Interviewer: The starting design is a nanobody against the tellurite resistance protein TerB.

The target sequence is: MEDTDLVASLIPAIEQQLESPETPFVKKTYERLMKDEETDEEDVLYMMAICLADESNRMFIDKRDFDIARYKELLDALPEIPQG

The nanobody sequence is: QVQLQESGGGLVQAGGSLRLSCAASGRISSFAFMGWYRQAPGKEREFVATITLGGRTEYADSVKGRFTISRDNAKNTVYLQMNSLKPEDTAVYYCAASVSYVSSSSRGQPDAYDYWGQGTQVTVSS

Predicted structure:
Amino acid sequence: MEDTDLVASLIPAIEQQLESPETPFVKKTYERLMKDEETDEEDVLYMMAICLADESNRMFIDKRDFDIARYKELLDALPEIPQG
Amino acid sequence: QVQLQESGGGLVQAGGSLRLSCAASGRISSFAFMGWYRQAPGKEREFVATITLGGRTEYADSVKGRFTISRDNAKNTVYLQMNSLKPEDTAVYYCAASVSYVSSSSRGQPDAYDYWGQGTQVTVSS
């Protein structure tokens, strides 16, 4: 395994945020996307992990703190996938 | 500014195998799902297979058990392994992709896909 799926590695962080009272907007996004009975939970978690990865990467590139407002905006735009 | 380019088509005898590839290039770095359609002469374009970023797959009944879709998210590439080919699989095969996730029932509809390739011919002789 030369390459690691860095997005998938963030799924446990999404799962922690789902249970955290400090990030209620994460659970709200999950519930909104899961309302469609045909939606696969794995796809939802992966999409949310993409949003977390996007803001985390931006934090390092821009040399700033994690921007919760931007993270929420990315999540609110799902199911449209962030493109960086 | 997004280009989808299919490859791997050709002529093969019935019972044979082919592997199609579709590579994406341009400004889009991630697709929510990618898939394959095909169109035989005189027929409408039909759904073959789709795969999401999370790996969820759906297949048309006519290809289940014979075709396998897979993707490499890092390369924005989707593959279609076609085994046990039959003359009725003869068609132009098109790659398709979308940047917005939709449910499985919607991924079988052509209007769910934002981008389409030019197609690659698959011909299965008896």

How does it sit?

Designer: All structures and binding outcomes here are computed predictions, untested by experiment. Numbering runs sequentially along each chain, without an antibody scheme.

In CDR1, Ile28, Ser29 and Ser30 meet Gln83 in the target's tail, and Ala32 touches target Ile81. In CDR2, Thr52 and Gly54 hydrogen-bond to Asp43 on a target helix, Leu53 rests against target Tyr46 and Ile81, and Arg56 pairs with target Asp40. In CDR3, Val99 and Tyr101 bond backbone to backbone with the tail, while Ser103 and Ser105 reach target Glu38.

Interviewer: Taking that nanobody as the parent sequence, what does A32V do?

Designer: It is predicted to weaken binding. Valine keeps alanine's contact with target Ile81 and adds Met47, so lost packing is not the explanation. The branched side chain may be a tight fit.

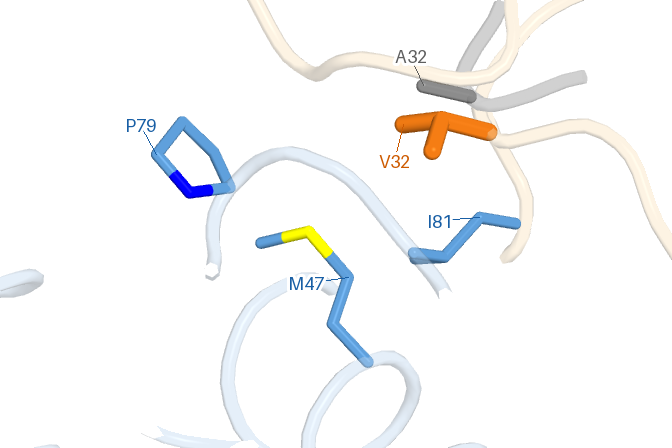
A32V beside target Met47, Pro79 and Ile81, with the old side chain gray, the new one orange and target residues blue. In every panel, a dashed line is a polar contact in that particular model; the text follows the consensus of the predictions, so the two can differ.

Interviewer: What about Y101S in CDR3?

Designer: That mutant ranks lower. Tyrosine lies against target Thr39, Asp43 and Met47 and hydrogen-bonds to Asp43. Serine retains only the Met47 contact and the backbone bond to target Pro79. A new bond from binder Asn73 to target Tyr46 apparently cannot replace the ring.

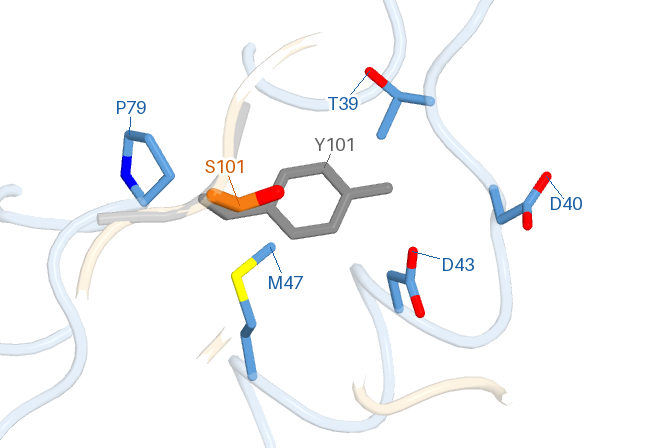
Y101S with target Thr39, Asp43, Met47 and Pro79.

Interviewer: And Y101V?

Designer: It ranks far lower. The nanobody cannot be placed reliably, leaving no new contacts to inspect. Valine is hydrophobic, but its short, branched shape may be a poor substitute for tyrosine's flat ring.

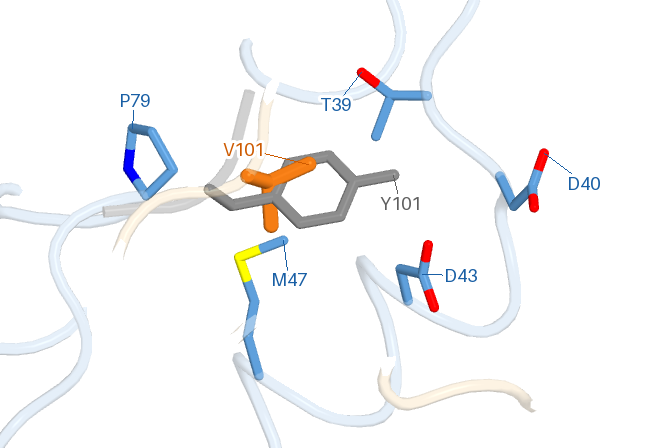
Y101V with target Thr39, Asp43, Met47 and Pro79.

Interviewer: How does G54Y fare in CDR2?

Designer: Predicted binding is about the same. Glycine's backbone bond to target Asp43 gives way to tyrosine packing against target Glu42 and Tyr46, perhaps an even trade. The parent sequence stays.

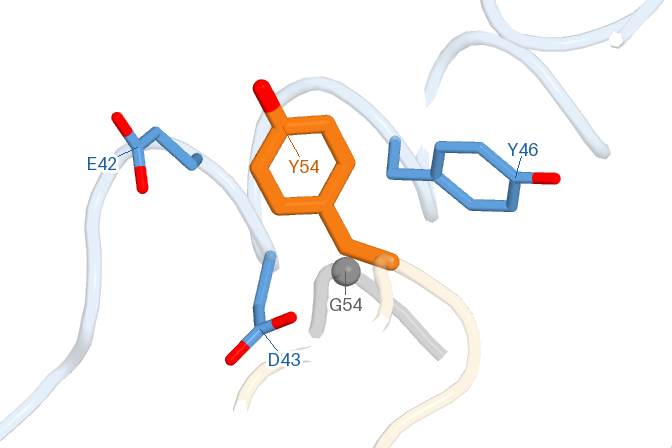
G54Y near target Glu42, Asp43 and Tyr46.

Interviewer: And S30T in CDR1?

Designer: The ranking hardly moves, so serine stays. Threonine preserves the backbone bond to target Gln83 and also touches target Ile81, without evident benefit from its extra methyl group.

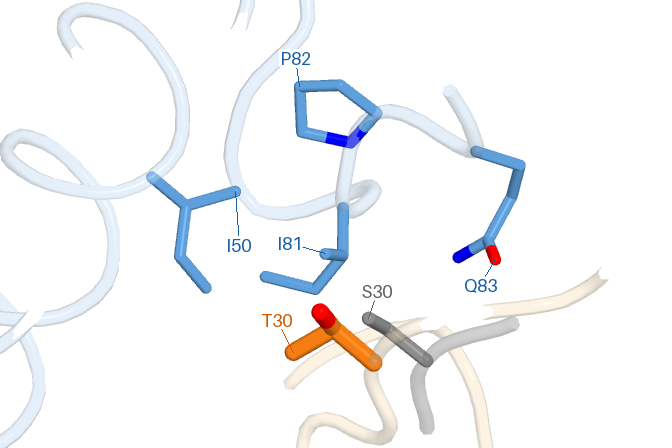
S30T near target Ile81, Pro82 and Gln83.

Interviewer: What happens with L53Q and Y101V together?

Designer: Predicted binding weakens greatly, and no dependable arrangement emerges. Glutamine puts a polar group where leucine meets target Tyr46 and Ile81, but Y101V alone already ranks far lower, so the effect of L53Q is unknown.

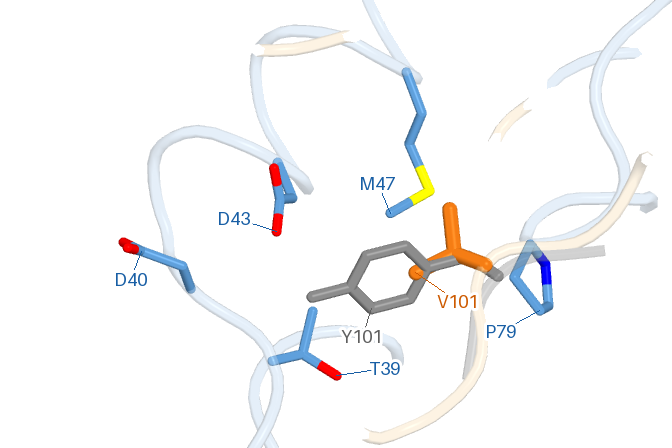
The Y101V edit with target Thr39, Asp43, Met47 and Pro79.

Interviewer: And S29N with Y101R?

Designer: This mutant ranks far lower too. Its placement is too uncertain to say what replaces serine's bonds to target Gln83 or tyrosine's packing. Arginine might seem suited to an acidic target, yet it lacks the aromatic ring. Neither edit is isolated here.

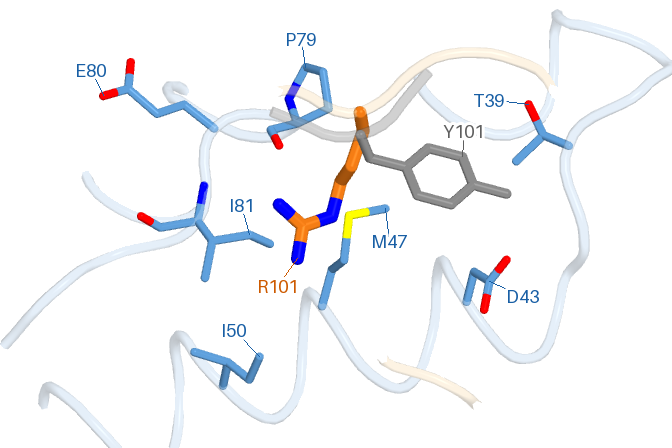
Y101R, overlaid on the parent's pose, with target Asp43, Met47, Pro79 and Ile81.

Interviewer: What does V99T do in CDR3?

Designer: It is predicted to strengthen binding and enters the parent sequence. Threonine resembles valine in shape and keeps the backbone bond to target Ile81, while its hydroxyl bonds to target Glu80. Binder Ser100 now touches that glutamate, Ser29 leans on target Gln83, and Asn73 bonds to target Tyr46. The gain may be shared among these changes.

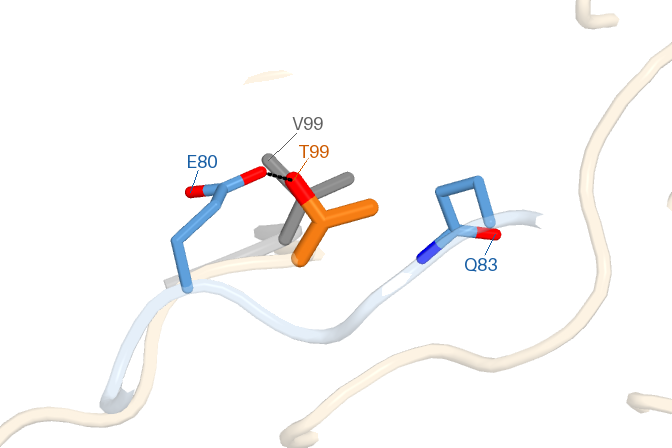
V99T beside target Glu80 and Gln83.

Interviewer: How about G55D with S103G?

Designer: The pair ranks lower. In CDR2, Gly55 only grazes target Asp43, and aspartate finds no stable partner. In CDR3, glycine gives up serine's hydrogen bond to target Glu38. The nanobody shifts, losing some CDR1 contacts with target Gln83. Charge repulsion, the missing hydroxyl or both could be responsible.

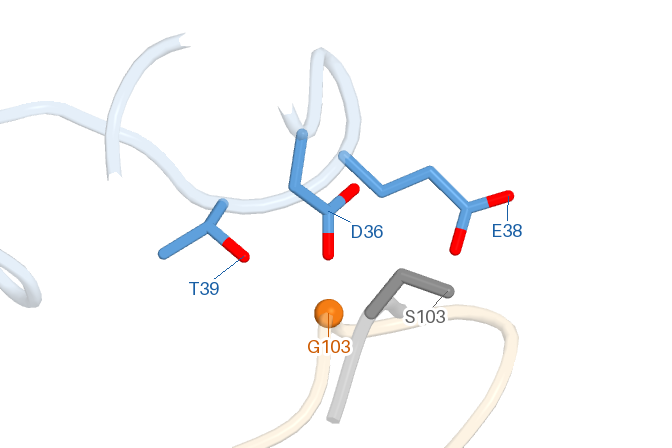
S103G near target Asp36, Glu38 and Thr39.

Interviewer: And G54Y with R56F?

Designer: Together they are predicted to weaken binding. Both new residues lie against target Glu42 and Asp43, and phenylalanine keeps arginine's contact with target Asp40. Since G54Y alone is neutral in the starting design, suspicion falls on removing a positive charge beside this acidic patch.

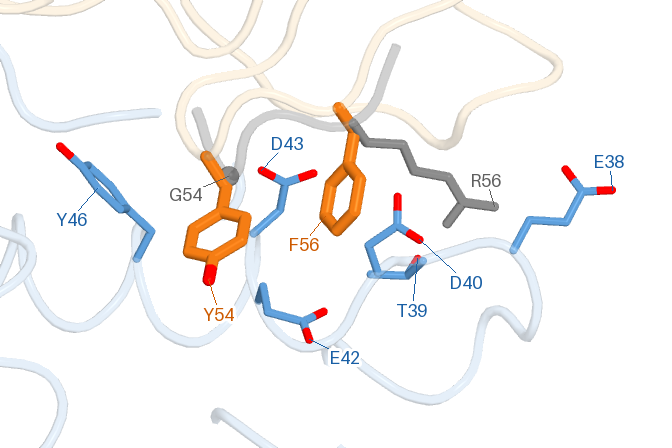
G54Y and R56F with target Asp40, Glu42, Asp43 and Tyr46.

Interviewer: What comes of T52R in CDR2?

Designer: It ranks lower. Arginine replaces threonine's hydrogen bond to target Asp43 with a salt bridge, while binder Asn73 loses its bond to target Tyr46. The charge is complementary, so the cost may lie in accommodating a much longer side chain.

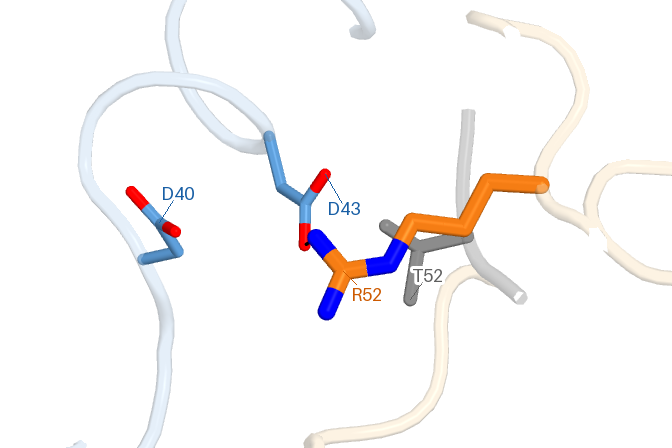
T52R beside target Asp40 and Asp43.

Interviewer: What about T99Y?

Designer: Weaker binding is predicted. The backbone bond to target Ile81 survives, but tyrosine gives up the bond to target Glu80 and leans on Gln83. Binder Ile28, Ser29 and Ser30 all lose contacts with that glutamine, suggesting that the ring crowds out CDR1.

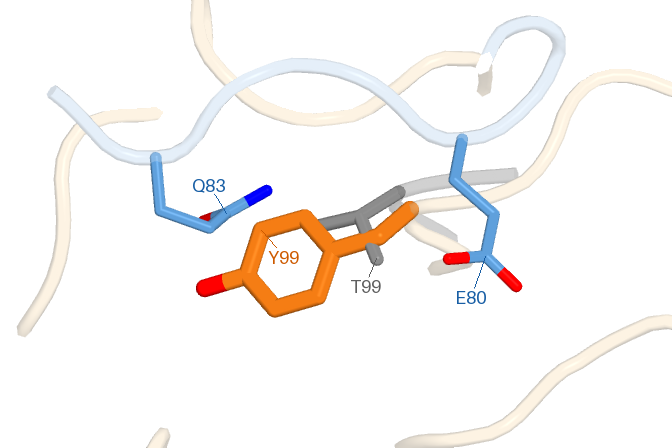
T99Y beside target Glu80 and Gln83.

Interviewer: And S29K with T99A?

Designer: They rank about level with the parent sequence and are not kept. Lysine retains only a backbone bond to target Gln83, and alanine keeps the bond to target Ile81 but loses Glu80. As the nanobody moves, its Thr52 and Gly54 release target Asp43, while Arg56 gains salt bridges to target Glu42 and Asp43, possibly compensating.

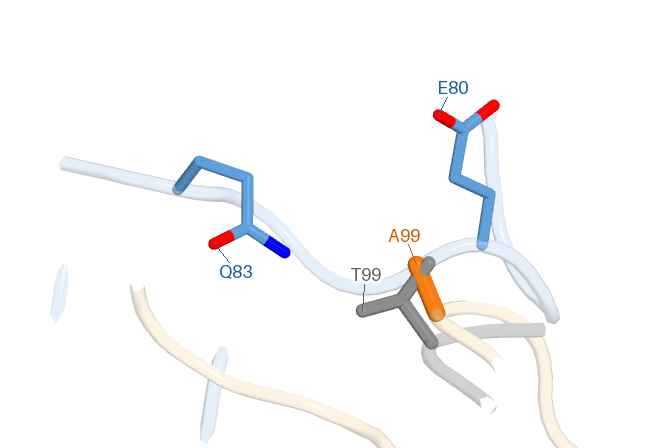
T99A beside target Glu80 and Gln83.

Interviewer: How does S100R fare in CDR3?

Designer: It ranks higher and joins V99T in the parent sequence. Serine touches target Glu80, whereas arginine rests on target Pro79. Positive charge may suit the acidic surroundings, but no salt bridge appears, and the contacts alone do not explain the gain.

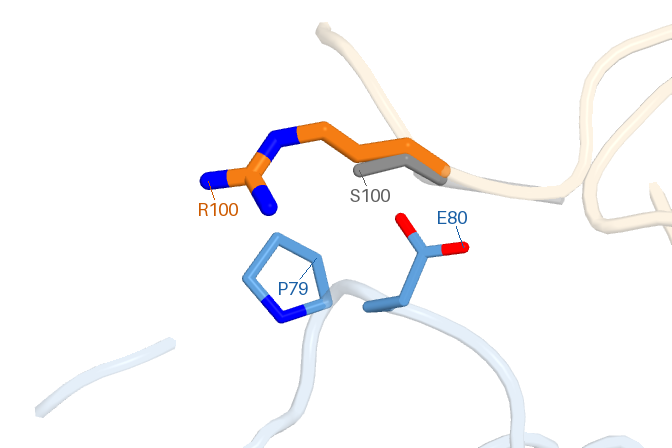
S100R with target Pro79 and Glu80.

Interviewer: What do S30N and T52D do?

Designer: They are predicted to weaken binding sharply. Asparagine keeps the backbone bond to target Gln83 and adds a bond to the backbone of target Pro82, but aspartate loses threonine's hold on target Asp43. The nanobody repositions, and its Leu53 leaves target Tyr46 and Met47. Repulsion between the aspartates is plausible, though the edits are not separated.

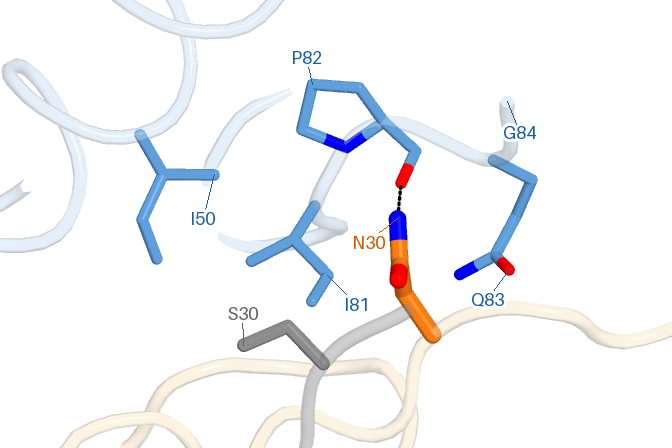
S30N near target Ile81, Pro82 and Gln83.

Interviewer: And S30R with G108Q?

Designer: This pair is predicted to strengthen binding, and both edits are carried forward. Arg30 keeps serine's backbone bond to target Gln83, forms a salt bridge with target Asp54, and lies along the tail's Ile81 and Gln83 while bonding to the Pro82 backbone. Binder Arg56 gains salt bridges to target Glu42 and Asp43, although Thr52 loses its hydrogen bond. CDR3 position 108 has no lasting target contact before or after, so Arg30 is the likelier contributor, though it is never tried alone.

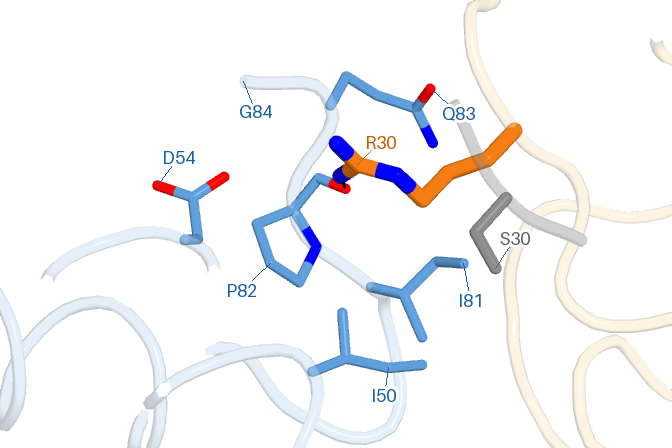
S30R with target Asp54, Ile81, Pro82 and Gln83.

Interviewer: What about R30P with R100Y?

Designer: Predicted binding is essentially unchanged, and the parent sequence stays. Proline exchanges arginine's network for contact with target Ile50, while tyrosine keeps target Pro79 and adds Glu80. The nanobody shifts, with its Arg27 and Ser29 bonding to the backbone of target Pro82. These gains may offset the losses, so the salt bridge appears replaceable.

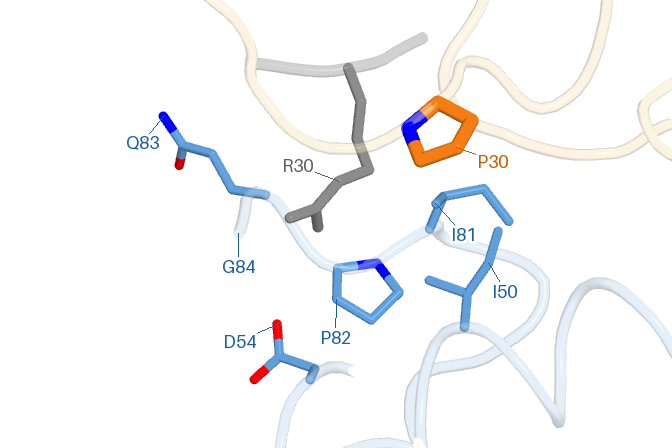
R30P with target Ile50, Asp54, Pro82 and Gln83.

Interviewer: And R30S with Y101S?

Designer: That mutant ranks far lower. Ser30 keeps only its backbone bond to target Gln83, and Ser101 loses the ring's contacts with target Asp43 and Ile81. In the altered pose, binder Arg56 also loses its salt bridges to target Glu42 and Asp43. Y101S is unfavorable alone in the starting design, and removing Arg30 may compound that.

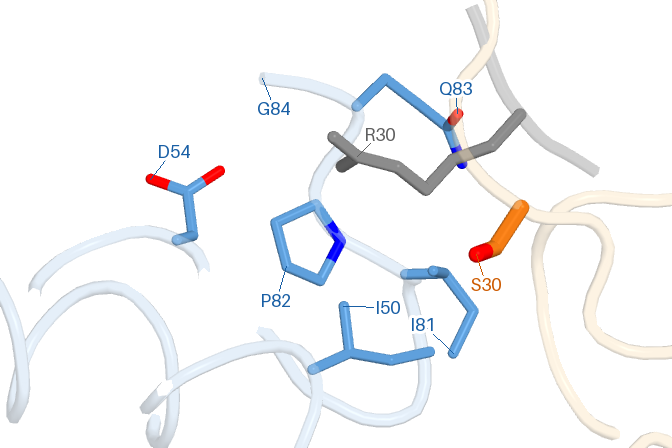
R30S with target Asp54, Ile81, Pro82 and Gln83.

Interviewer: What does G54D do?

Designer: It is predicted to weaken binding greatly. The new aspartate presses against target Tyr46, which glycine only brushes. Binder Arg56 loses packing against target Asp40 and Glu42, and binder Ser103 loses its bond to target Glu38. Since the larger tyrosine is tolerated here in the starting design, negative charge near the acidic helix is a likelier cause than size.

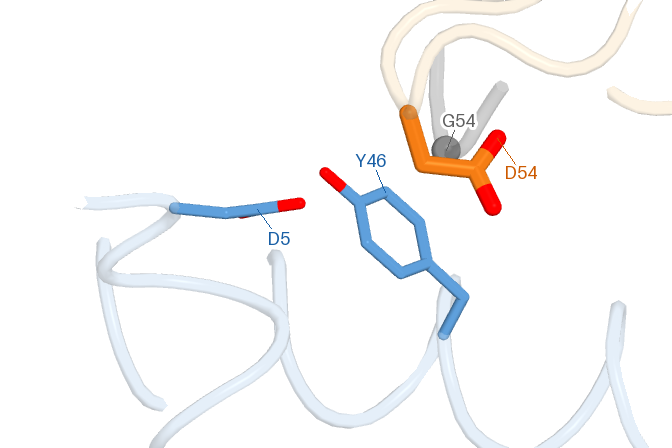
G54D with target Asp5 and Tyr46.

Interviewer: Which design ranks highest overall?

Designer: The one carrying S30R, V99T, S100R and G108Q. It ranks far above the start, with a confidently predicted interface.

Its sequence is: QVQLQESGGGLVQAGGSLRLSCAASGRISRFAFMGWYRQAPGKEREFVATITLGGRTEYADSVKGRFTISRDNAKNTVYLQMNSLKPEDTAVYYCAASTRYVSSSSRQQPDAYDYWGQGTQVTVSS

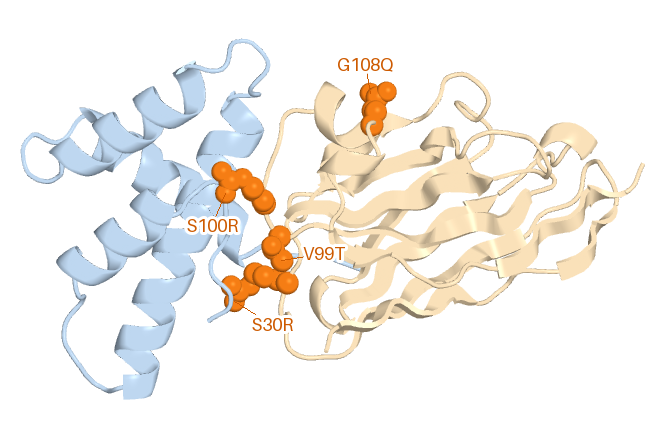
The whole final complex, with the target pale blue, the binder pale orange and side chains that differ from the start as orange spheres.

Interviewer: What does this target want from a binder?

Designer: The predictions favor a CDR3 that pairs with the target's backbone at Pro79 and Ile81 and sets Tyr101 against target Asp43, Met47 and Ile81. Every mutant lacking that tyrosine ranks lower. They also favor a compact residue at binder position 99, such as threonine reaching target Glu80, and alanine over valine at 32. Binder Leu53 supplies hydrophobic contact with the helix, CDR1 holds target Gln83, and Ser103 and Ser105 offer hydrogen bonds to target Glu38.

Positive charge is favored where it fits. Binder Arg56 meets target Asp40, Glu42 and Asp43, binder Arg107 also pairs with Asp43, and binder Arg30 reaches target Asp54. Arginine is preferred to serine at 100, although proline at 30 with tyrosine at 100 does about as well as those arginines.

The predictions argue against bulky replacements at binder positions 52 and 99, even when they make new contacts, and against added acidic residues in CDR2, most clearly at position 54.